# Mutations in an antibody Fv designed against ribosomal protein uS8

The target was the small ribosomal subunit protein uS8 of Escherichia coli.

Target sequence: MSMQDPIADMLTRIRNGQAANKAAVTMPSSKLKVAIANVLKEEGFIEDFKVEGDTKPELELTLKYFQGKAVVESIQRVSRPGLRIYKRKDELPKVMAGLGIAVVSTSKGVMTDRAARQAGLGGEIICYVA

Starting Fv, numbered sequentially along each chain: VH: QVQLVQSGAEVKKPGASVKVSCKAFGYTSRVYAIHWVRQAPGQGLEWVGWIVMQKDKTNYAQKFQGRVTMTRDTSISTAYMELSRLRSDDTAVYYCARNNIFQLYFDIWGQGTMVTVSS VL: DIQMTQSPSSVSASVGDRVTIACRASESVGIYLNWYQQRPGKAPQLLIYAASTLQSGVPSRFSGSGSGTDFTLTINSLQPEDFATYYCQQLDELRSTFGGGTKLEIK

Here is the predicted structure of the unmutated complex.
Amino acid sequence: MSMQDPIADMLTRIRNGQAANKAAVTMPSSKLKVAIANVLKEEGFIEDFKVEGDTKPELELTLKYFQGKAVVESIQRVSRPGLRIYKRKDELPKVMAGLGIAVVSTSKGVMTDRAARQAGLGGEIICYVA
Amino acid sequence: QVQLVQSGAEVKKPGASVKVSCKAFGYTSRVYAIHWVRQAPGQGLEWVGWIVMQKDKTNYAQKFQGRVTMTRDTSISTAYMELSRLRSDDTAVYYCARNNIFQLYFDIWGQGTMVTVSS
Amino acid sequence: DIQMTQSPSSVSASVGDRVTIACRASESVGIYLNWYQQRPGKAPQLLIYAASTLQSGVPSRFSGSGSGTDFTLTINSLQPEDFATYYCQQLDELRSTFGGGTKLEIK
């Protein structure tokens, strides 16, 4: 079955995996998915990730729980293939510290809204995570 | 419908402490922050600080550091603000307000709690 | 901390008038500036966020503009219910600061 939005699929797998109390979720790997996973790990939303396999690499995300509850409580796709959402550096979303992040794809890589602002970069708003 | 309902008015003496509660109704997500804002009689709005409900993380205005403590009990969807070593100039209406999850504004406000500090 | 200065501190106007309220930040806040209305004895209510976006349910006679350090709230064709105090607010990832308020009184 053809995937119209592989990133939306990634986010759905995370939501569903946490709802089922899974230790990990897997998906076909891509450079963009790995970059997003790295941001999620560095921001403490997932425990870890890894890529395995030669011809059809698989991305595995180790899900994170605190006191029996999923750490990622909300994760929402913003920019979609049918309607891309780009923001200039002075129009990037701001999410309150400690509540969540916006994940932004910039000319210098995938990073948080705060990191993009500090770097003076705009970009595509991939998703919100809280 | 989402509401924030605060505890009732308080009268305190200088040197005492007060603890104001703010209970959320009709909200299905634990992912939100509660800000506290006060307003002395006839004066403007003054930000006190915030607490994140899911993580028990706080940040306070510098003016209130060391005197304010914000806590929460997620099992009953309630945030608390405790202000210690009260002075007469702490007399104010204390509001709680919900920070929108992905935008920086207060979309829901409590009704306010009058705290009077007098001898 | 960022200082928010509102002007005027009060304004007298009549029903049907157009009123403009200014808010200036001590340093750039981008578009991250909100406007609230507070009627006497009531909690504040959000009017505008992100400098110019009307909150759902707010009448179209309200508008906001500006970016960086200089912002305005405009009320076209004042109605009796618009006589209230208006506050601008800067809110970032960590802290918030309110302007001193502008009281709009009936002439």
């Amino acid at each position: 079955m053809s995937m119209q939005d592989p990133i939306a699929d990634m986010l759905t797998r995370i939501r569903n995996g946490q709802a089922a109390n899974k230790a990990a979720v897997t998906m076909p790997s891509s450079k963009l998915k790995v970059a997003i996973a790295n941001v999620l790990k560095e921001e403490g939303f997932i425990e870890d990730f890894k890529v395995e396999g030669d011809t059809k690499p698989e991305l595995e995300l180790t899900l994170k729980y605190f006191q029996g509850k999923a750490v990622v409580e909300s994760i929402q796709r913003v920019s979609r293939p049918g309607l891309r959402i780009y923001k200039r550096k002075d129009e990037l979303p701001k999410v309150m510290a400690g509540l969540g992040i916006a994940v932004v794809s910039t000319s210098k890589g995938v990073m948080t809204d705060r990191a993009a602002r500090q770097a003076g970069l705009g970009g595509e708003i991939i998703c919100y995570v809280a | 419908q989402v509401q924030l309902v605060q505890s009732g008015a308080e009268v305190k003496k200088p040197g005492a402490s007060v603890k104001v509660s703010c209970k959320a109704f009709g909200y299905t997500s634990r992912v939100y922050a509660i800000h506290w804002v006060r307003q002395a009689p006839g004066q403007g709005l003054e930000w006190v600080g915030w607490i994140v409900m899911q993580k028990d993380k706080t940040n306070y205005a510098q003016k209130f550091q060391g005197r304010v403590t914000m806590t929460r009990d997620t099992s009953i969807s309630t945030a608390y603000m405790e202000l210690s070593r009260l002075r007469s100039d702490d007399t104010a209406v204390y509001y709680c307000a919900r920070n929108n999850i992905f935008q920086l504004y207060f979309d829901i406000w409590g009704q306010g709690t009058m705290v009077t500090v007098s001898s | 901390d960022i200082q928010m200065t509102q002007s005027p501190s009060s304004v007298s106007a009549s029903v049907g008038d157009r009123v403009t309220i200014a808010c200036r930040a001590s340093e750039s806040v981008g578009i991250y500036l909100n406007w609230y209305q507070q009627r006497p004895g009531k909690a504040p209510q959000l009017l505008i966020y992100a400098a110019s976006t009307l909150q759902s349910g707010v009448p179209s006679r309200f508008s906001g503009s500006g970016s960086g350090t200089d912002f305005t709230l405009t009320i076209n064709s004042l109605q009796p219910e618009d006589f209230a105090t208006y506050y601008c607010q800067q809110l970032d990832e960590l802290r918030s600061t309110f302007g001193g308020g502008t009281k709009l009184e009936i002439k």

The structures and binding effects described here, however plausible, were computed and not measured.

## VH N99→G and VH I101→L

By the model's reckoning, the variant carrying VH N99→G and I101→L was a weaker binder than the starting sequence, which remained the parent. Both original CDR-H3 residues had only grazed the target, VH N99 at M96 and L99, and VH I101 at V95, L99 and A130. Neither replacement could be placed reliably, so the contacts did not explain the loss or assign it to either mutation.

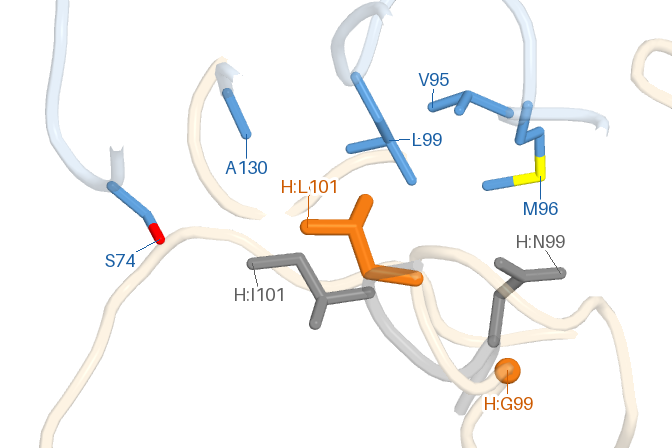
VH N99→G and I101→L near target V95, M96, L99 and A130, with old side chains in gray, new ones in orange and target residues in blue. The close-ups each come from a single predicted structure, whose polar contacts are dashed; the text counts only contacts that most of the models share.

## VH K55→R

In the predictions, VH K55→R appeared neutral for binding, and lysine was retained. Both residues hydrogen-bonded from CDR-H2 to the backbone of target G98, and arginine also packed against it. One long, basic donor could apparently stand in for the other.

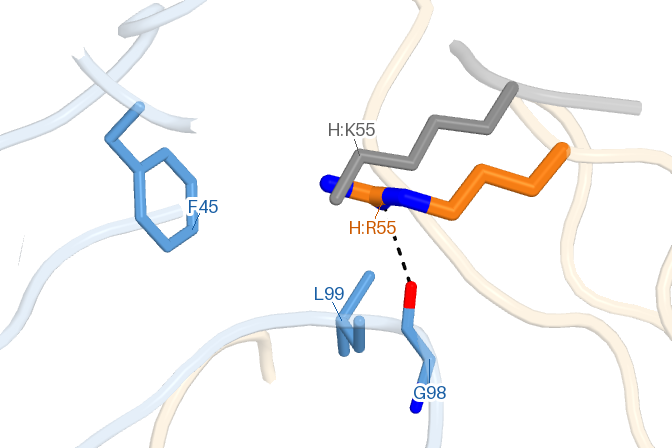
VH K55→R beside target F45, G98 and L99.

## VH V52→A and VH L104→Q

For the pair VH V52→A and L104→Q, the predicted consequence was a large improvement in binding, and this variant became the parent sequence. In CDR-H3, VH L104 had rested against target K94 and M96. Glutamine still lay against K94 and added a hydrogen bond to its backbone, which a leucine side chain cannot form.

In CDR-H2, alanine preserved the valine's contact with target L99, while VH W50 and K57 newly reached that residue. Both the hydrogen bond and a closer fit around L99 may have contributed, but the variant did not separate them.

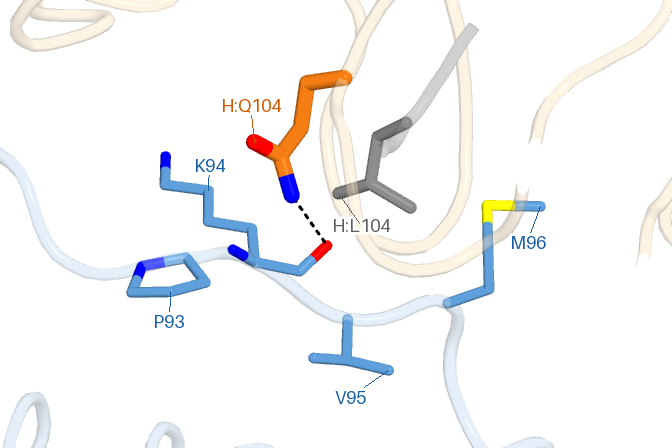
VH L104→Q alongside target P93, K94, V95 and M96.

## VL Y32→W and VL L94→Y

Under VL Y32→W and L94→Y, the computed affinity moved upward, and both mutations were carried forward. In the parent, VL Y32 of CDR-L1 had lain against target E91, L92 and P93, hydrogen-bonding to the backbones of E91 and L92. Tryptophan kept the bond to L92 and packed against E91, L92 and K94.

In CDR-L3, tyrosine met target A97 as leucine had, and the neighbouring VL E93 gained packing there. The larger aromatic surfaces may have covered this target loop better, although neither mutation was tested alone.

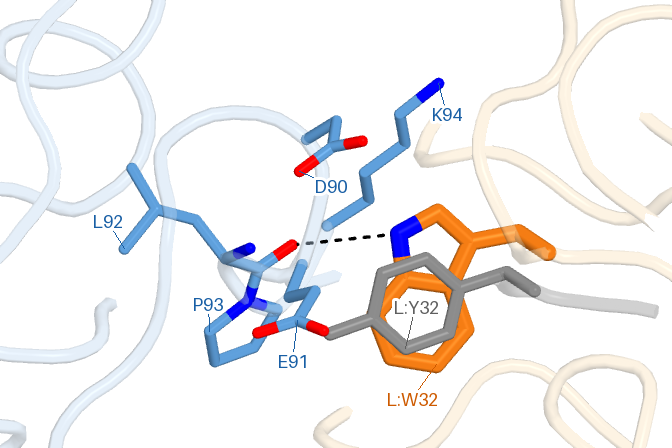
VL Y32→W with the target loop from D90 to K94.

## VH Q104→F

When VH Q104→F was assessed, the variant was predicted to fall far short of the parent sequence, and it was set aside. Glutamine had contacted target P93 and K94 and hydrogen-bonded to the K94 backbone. Phenylalanine spread over K94, V95 and M96 without that bond, and VL W32 lost its contacts with target E91 and L92. The site therefore seemed to favor a polar partner for the backbone over hydrophobic bulk, consistent with the earlier replacement of leucine.

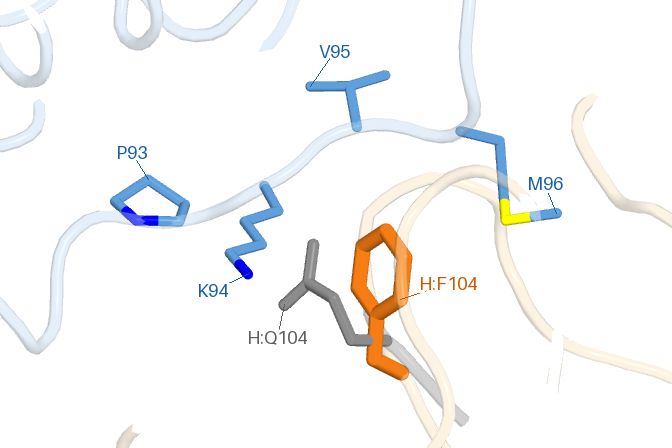
VH Q104→F next to target P93, K94, V95 and M96.

## VH V31→K

The model rated the VH V31→K variant about as good a binder as the parent sequence, which was kept. Valine in CDR-H1 had touched target E73 and S74, whereas lysine touched only S74. The added positive charge formed no salt bridge with E73, and the lost packing seemed to matter little.

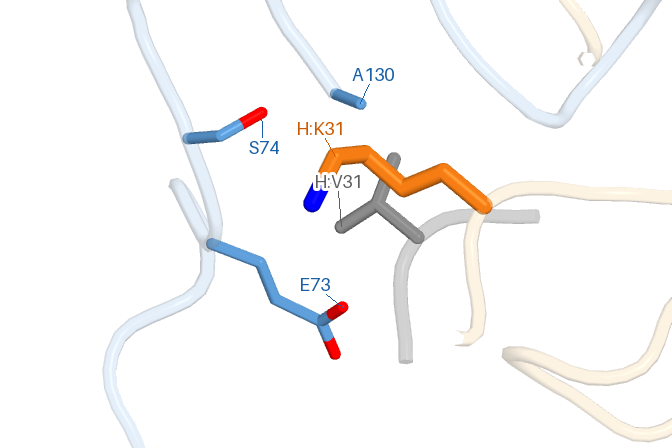
VH V31→K near target E73, S74 and A130.

## VH R30→W

VH R30→W appeared to leave predicted binding about the same and was not adopted. Arginine had formed a salt bridge with target E73 while sitting close to the similarly charged target K69. Tryptophan merely brushed E73. Either the bridge contributed little, or relief of the repulsion offset its loss.

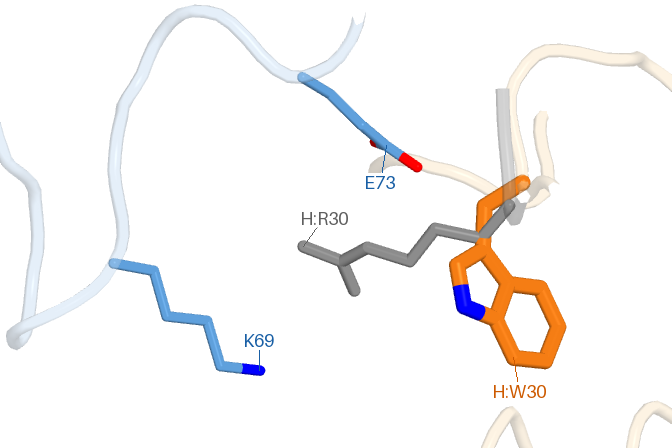
VH R30→W with target K69 and E73.

## VH A52→G

The consequence of VH A52→G was improved binding in the model, and the variant became the parent sequence. Alanine had packed against target L99, which glycine scarcely reached. Elsewhere, VH Q54 gained packing with target E73 and VH I101 with target V95. The VH R30 salt bridge disappeared, as did hydrogen bonds from VH Q54 and K55 to the target backbone at L99 and G98.

This mixed exchange did not by itself account for the gain. Removing the side chain may have given CDR-H2 the room or flexibility to settle differently against the target.

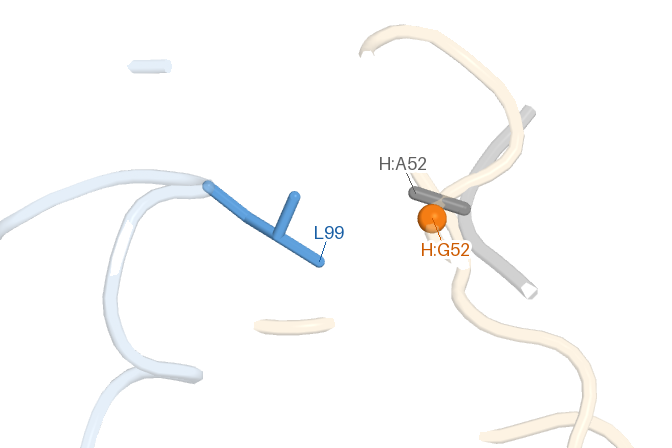
VH A52→G opposite target L99.

## VL L91→D

With VL L91→D, predicted affinity dropped sharply, so leucine stayed. This CDR-L3 leucine had made only marginal contact with target M96, and aspartate made no persistent target contact. Despite some gains by VH, packing between VH Q104 and target P93 was lost, along with the hydrogen bonds from VL I31 to target D90 and from VL W32 to target L92. Leucine may have supported the surrounding binder loops in a nonpolar setting where a carboxylate would be costly to bury.

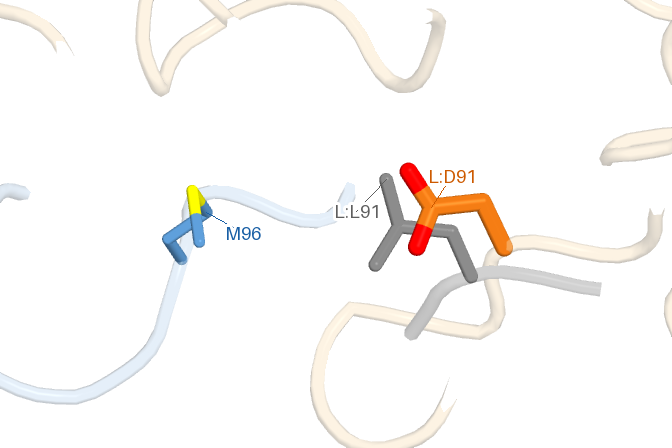
VL L91→D near target M96.

## VH K55→W and VL E93→M

Assessed together, VH K55→W and VL E93→M gave a variant that underperformed the parent sequence in predicted binding, and neither was kept. VL E93 in CDR-L3 had formed salt bridges with target R114 and R117, both in a helix. Methionine lost these while preserving the packing against target K94, M96 and A97 and the main-chain hydrogen bond with A97.

VH K55 had rested on target L99, whereas tryptophan only skimmed V71, G98 and L99. The missing salt bridges were a plausible cause of the decline, though the VH mutation could also have contributed.

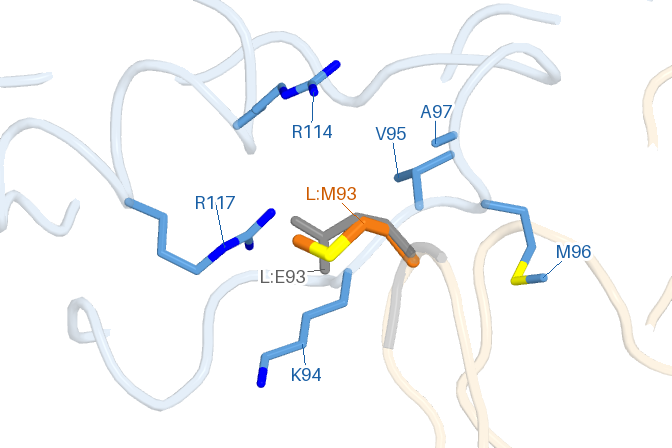
VL E93→M with target K94 to A97, R114 and R117.

## VH G52→N and VH F102→R

By the model's estimate, the variant with VH G52→N and F102→R was a much weaker binder than the parent sequence, and it was discarded. VH F102 of CDR-H3 had covered a largely nonpolar patch formed by target V95, Y128, V129 and A130. Of these, arginine retained only Y128, adding a hydrogen bond to target Q76.

Asparagine bonded to the backbone of target G98 and packed against L99, but VH W50, K55 and K57 all lost their packing with L99. Crowding at position 52, charge on the nonpolar patch, or both could have been responsible.

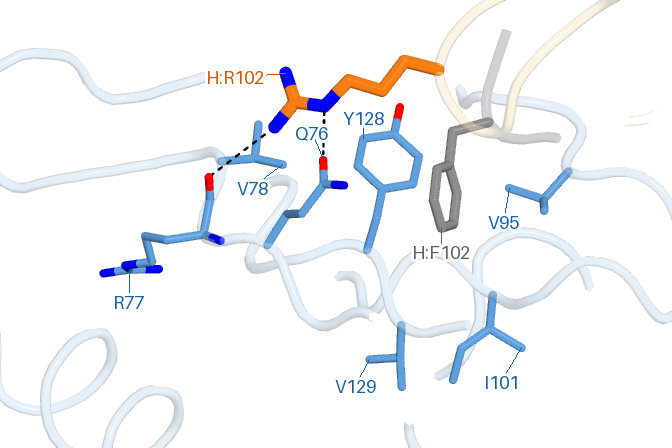
VH F102→R among target Q76, V95, Y128 and V129.

## VL E93→I

According to the calculations, VL E93→I appeared to compromise binding severely, and glutamate was retained. Isoleucine kept the main-chain bond with target A97 and extended the existing packing to V95, but could not pair with R114 or R117. VH F102 also lost target A130, VH Q104 lost P93, and VL I31 lost its bond to D90. New salt bridges elsewhere did not compensate.

Both nonpolar replacements of VL E93 thus accompanied a decline, suggesting that its charge mattered. The branched isoleucine may additionally have disturbed neighbouring loops more than the flexible methionine did.

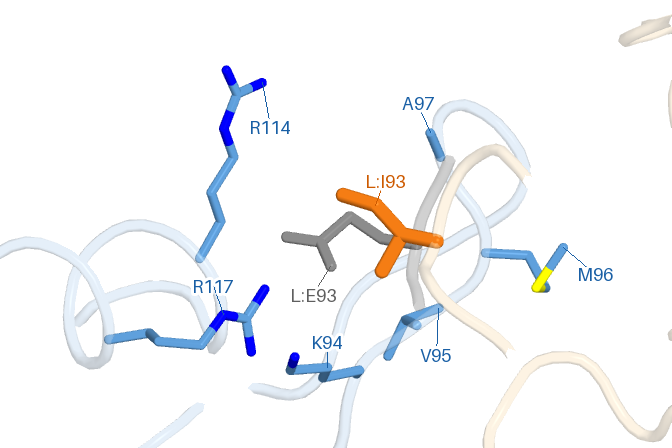
VL E93→I beside target K94 to A97, R114 and R117.

## VH V31→A and VL G30→D

In the case of VH V31→A with VL G30→D, predicted binding held about level, and the parent sequence was unchanged. Valine had packed against target E73 and A130, while alanine made only glancing contact with S74 and A130. In CDR-L1, glycine had hardly reached target D90, whereas aspartate packed against it and formed a salt bridge with target K94. The mutations may have offset each other, or the nearby acidic D90 may have blunted the benefit of the new bridge.

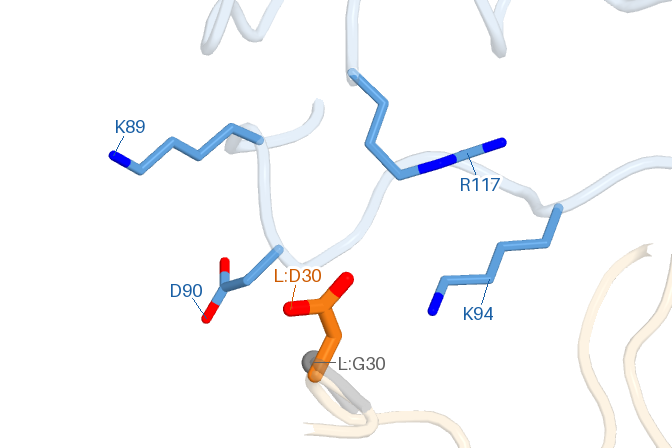
VL G30→D near target K89, D90, K94 and R117.

## VH I101→V and VH Q104→F

Under VH I101→V and Q104→F, the modelled affinity fell steeply, and the pair was dropped. Valine reproduced the isoleucine's packing against target V95, M96 and L99 and its main-chain hydrogen bond with M96. Phenylalanine again gave up the bond to the target K94 backbone, and CDR-L1 lost contacts with target D90 and E91. Because Q104→F alone had caused a large predicted loss, it probably sufficed to explain this one, leaving the effect of valine unresolved.

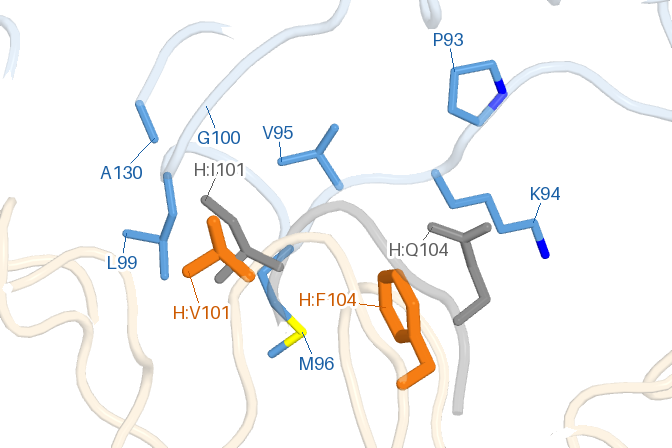
VH I101→V and Q104→F with target P93 to M96 and L99.

## VH H35→Y and VH K55→H

On assessment, the variant combining VH H35→Y and K55→H was predicted to bind far less well than the parent sequence, and it was not carried forward. Tyrosine packed against target M96, which VH H35 had only grazed, and histidine at position 55 kept the lysine's contact with target L99. In CDR-H3, however, VH N99, I101 and Q104 lost their packing with target M96, V95 and P93, respectively. The larger ring at position 35 may have displaced that loop, although neither mutation was examined separately.

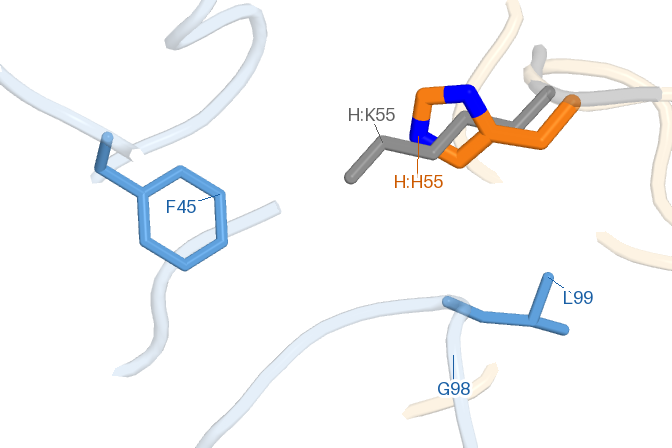
VH K55→H beside target F45, G98 and L99.

## The resulting Fv and the preferences of uS8

The best design carried VH V52→G (by way of alanine), VH L104→Q, VL Y32→W and VL L94→Y. It was predicted to bind far better than the starting Fv, and its interface was modelled with confidence.

Final sequence: VH: QVQLVQSGAEVKKPGASVKVSCKAFGYTSRVYAIHWVRQAPGQGLEWVGWIGMQKDKTNYAQKFQGRVTMTRDTSISTAYMELSRLRSDDTAVYYCARNNIFQQYFDIWGQGTMVTVSS VL: DIQMTQSPSSVSASVGDRVTIACRASESVGIWLNWYQQRPGKAPQLLIYAASTLQSGVPSRFSGSGSGTDFTLTINSLQPEDFATYYCQQLDEYRSTFGGGTKLEIK

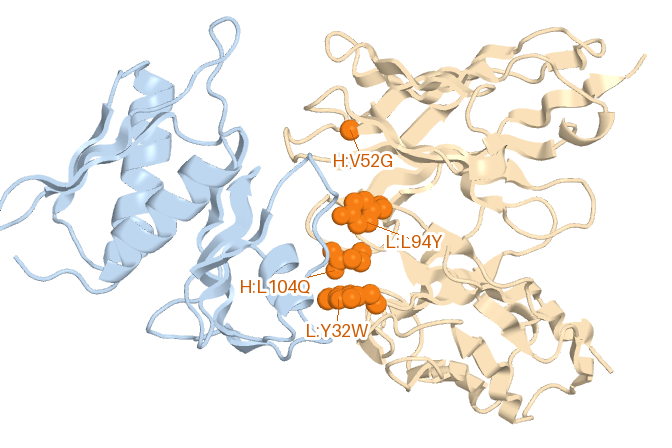
The final complex, with uS8 in pale blue, the Fv in pale orange and side chains that differ from the start as orange spheres.

The predictions favored a binder that followed the target loop from D90 to L99, combining packing with hydrogen bonds to its backbone. Single mutations gave the clearest support to glutamine at VH 104 for the target K94 backbone, glutamate at VL 93 for target R114 and R117, glycine at VH 52 beside target L99, and leucine over aspartate at VL 91.

With less direct evidence, they favored aromatic residues at VL 32 over target E91 to K94, at VL 94 against A97, and at VH 102 on V95 and the C-terminal strand. In the final model, VL Y94 also hydrogen-bonded to target R114, while the hydrophobic VH W50 and I101 covered target M96 and L99. Substitutions were tolerated at VH 30 and 31, as was arginine at VH 55.

The predictions argued against phenylalanine at VH 104, a nonpolar residue at VL 93 and a negative charge at VL 91. Paired mutations also cast doubt on added bulk at VH 35 or 52 and on arginine at VH 102. New local contacts were generally not favored when they came at the expense of the hold of CDR-H3 and CDR-L1 on the target loop.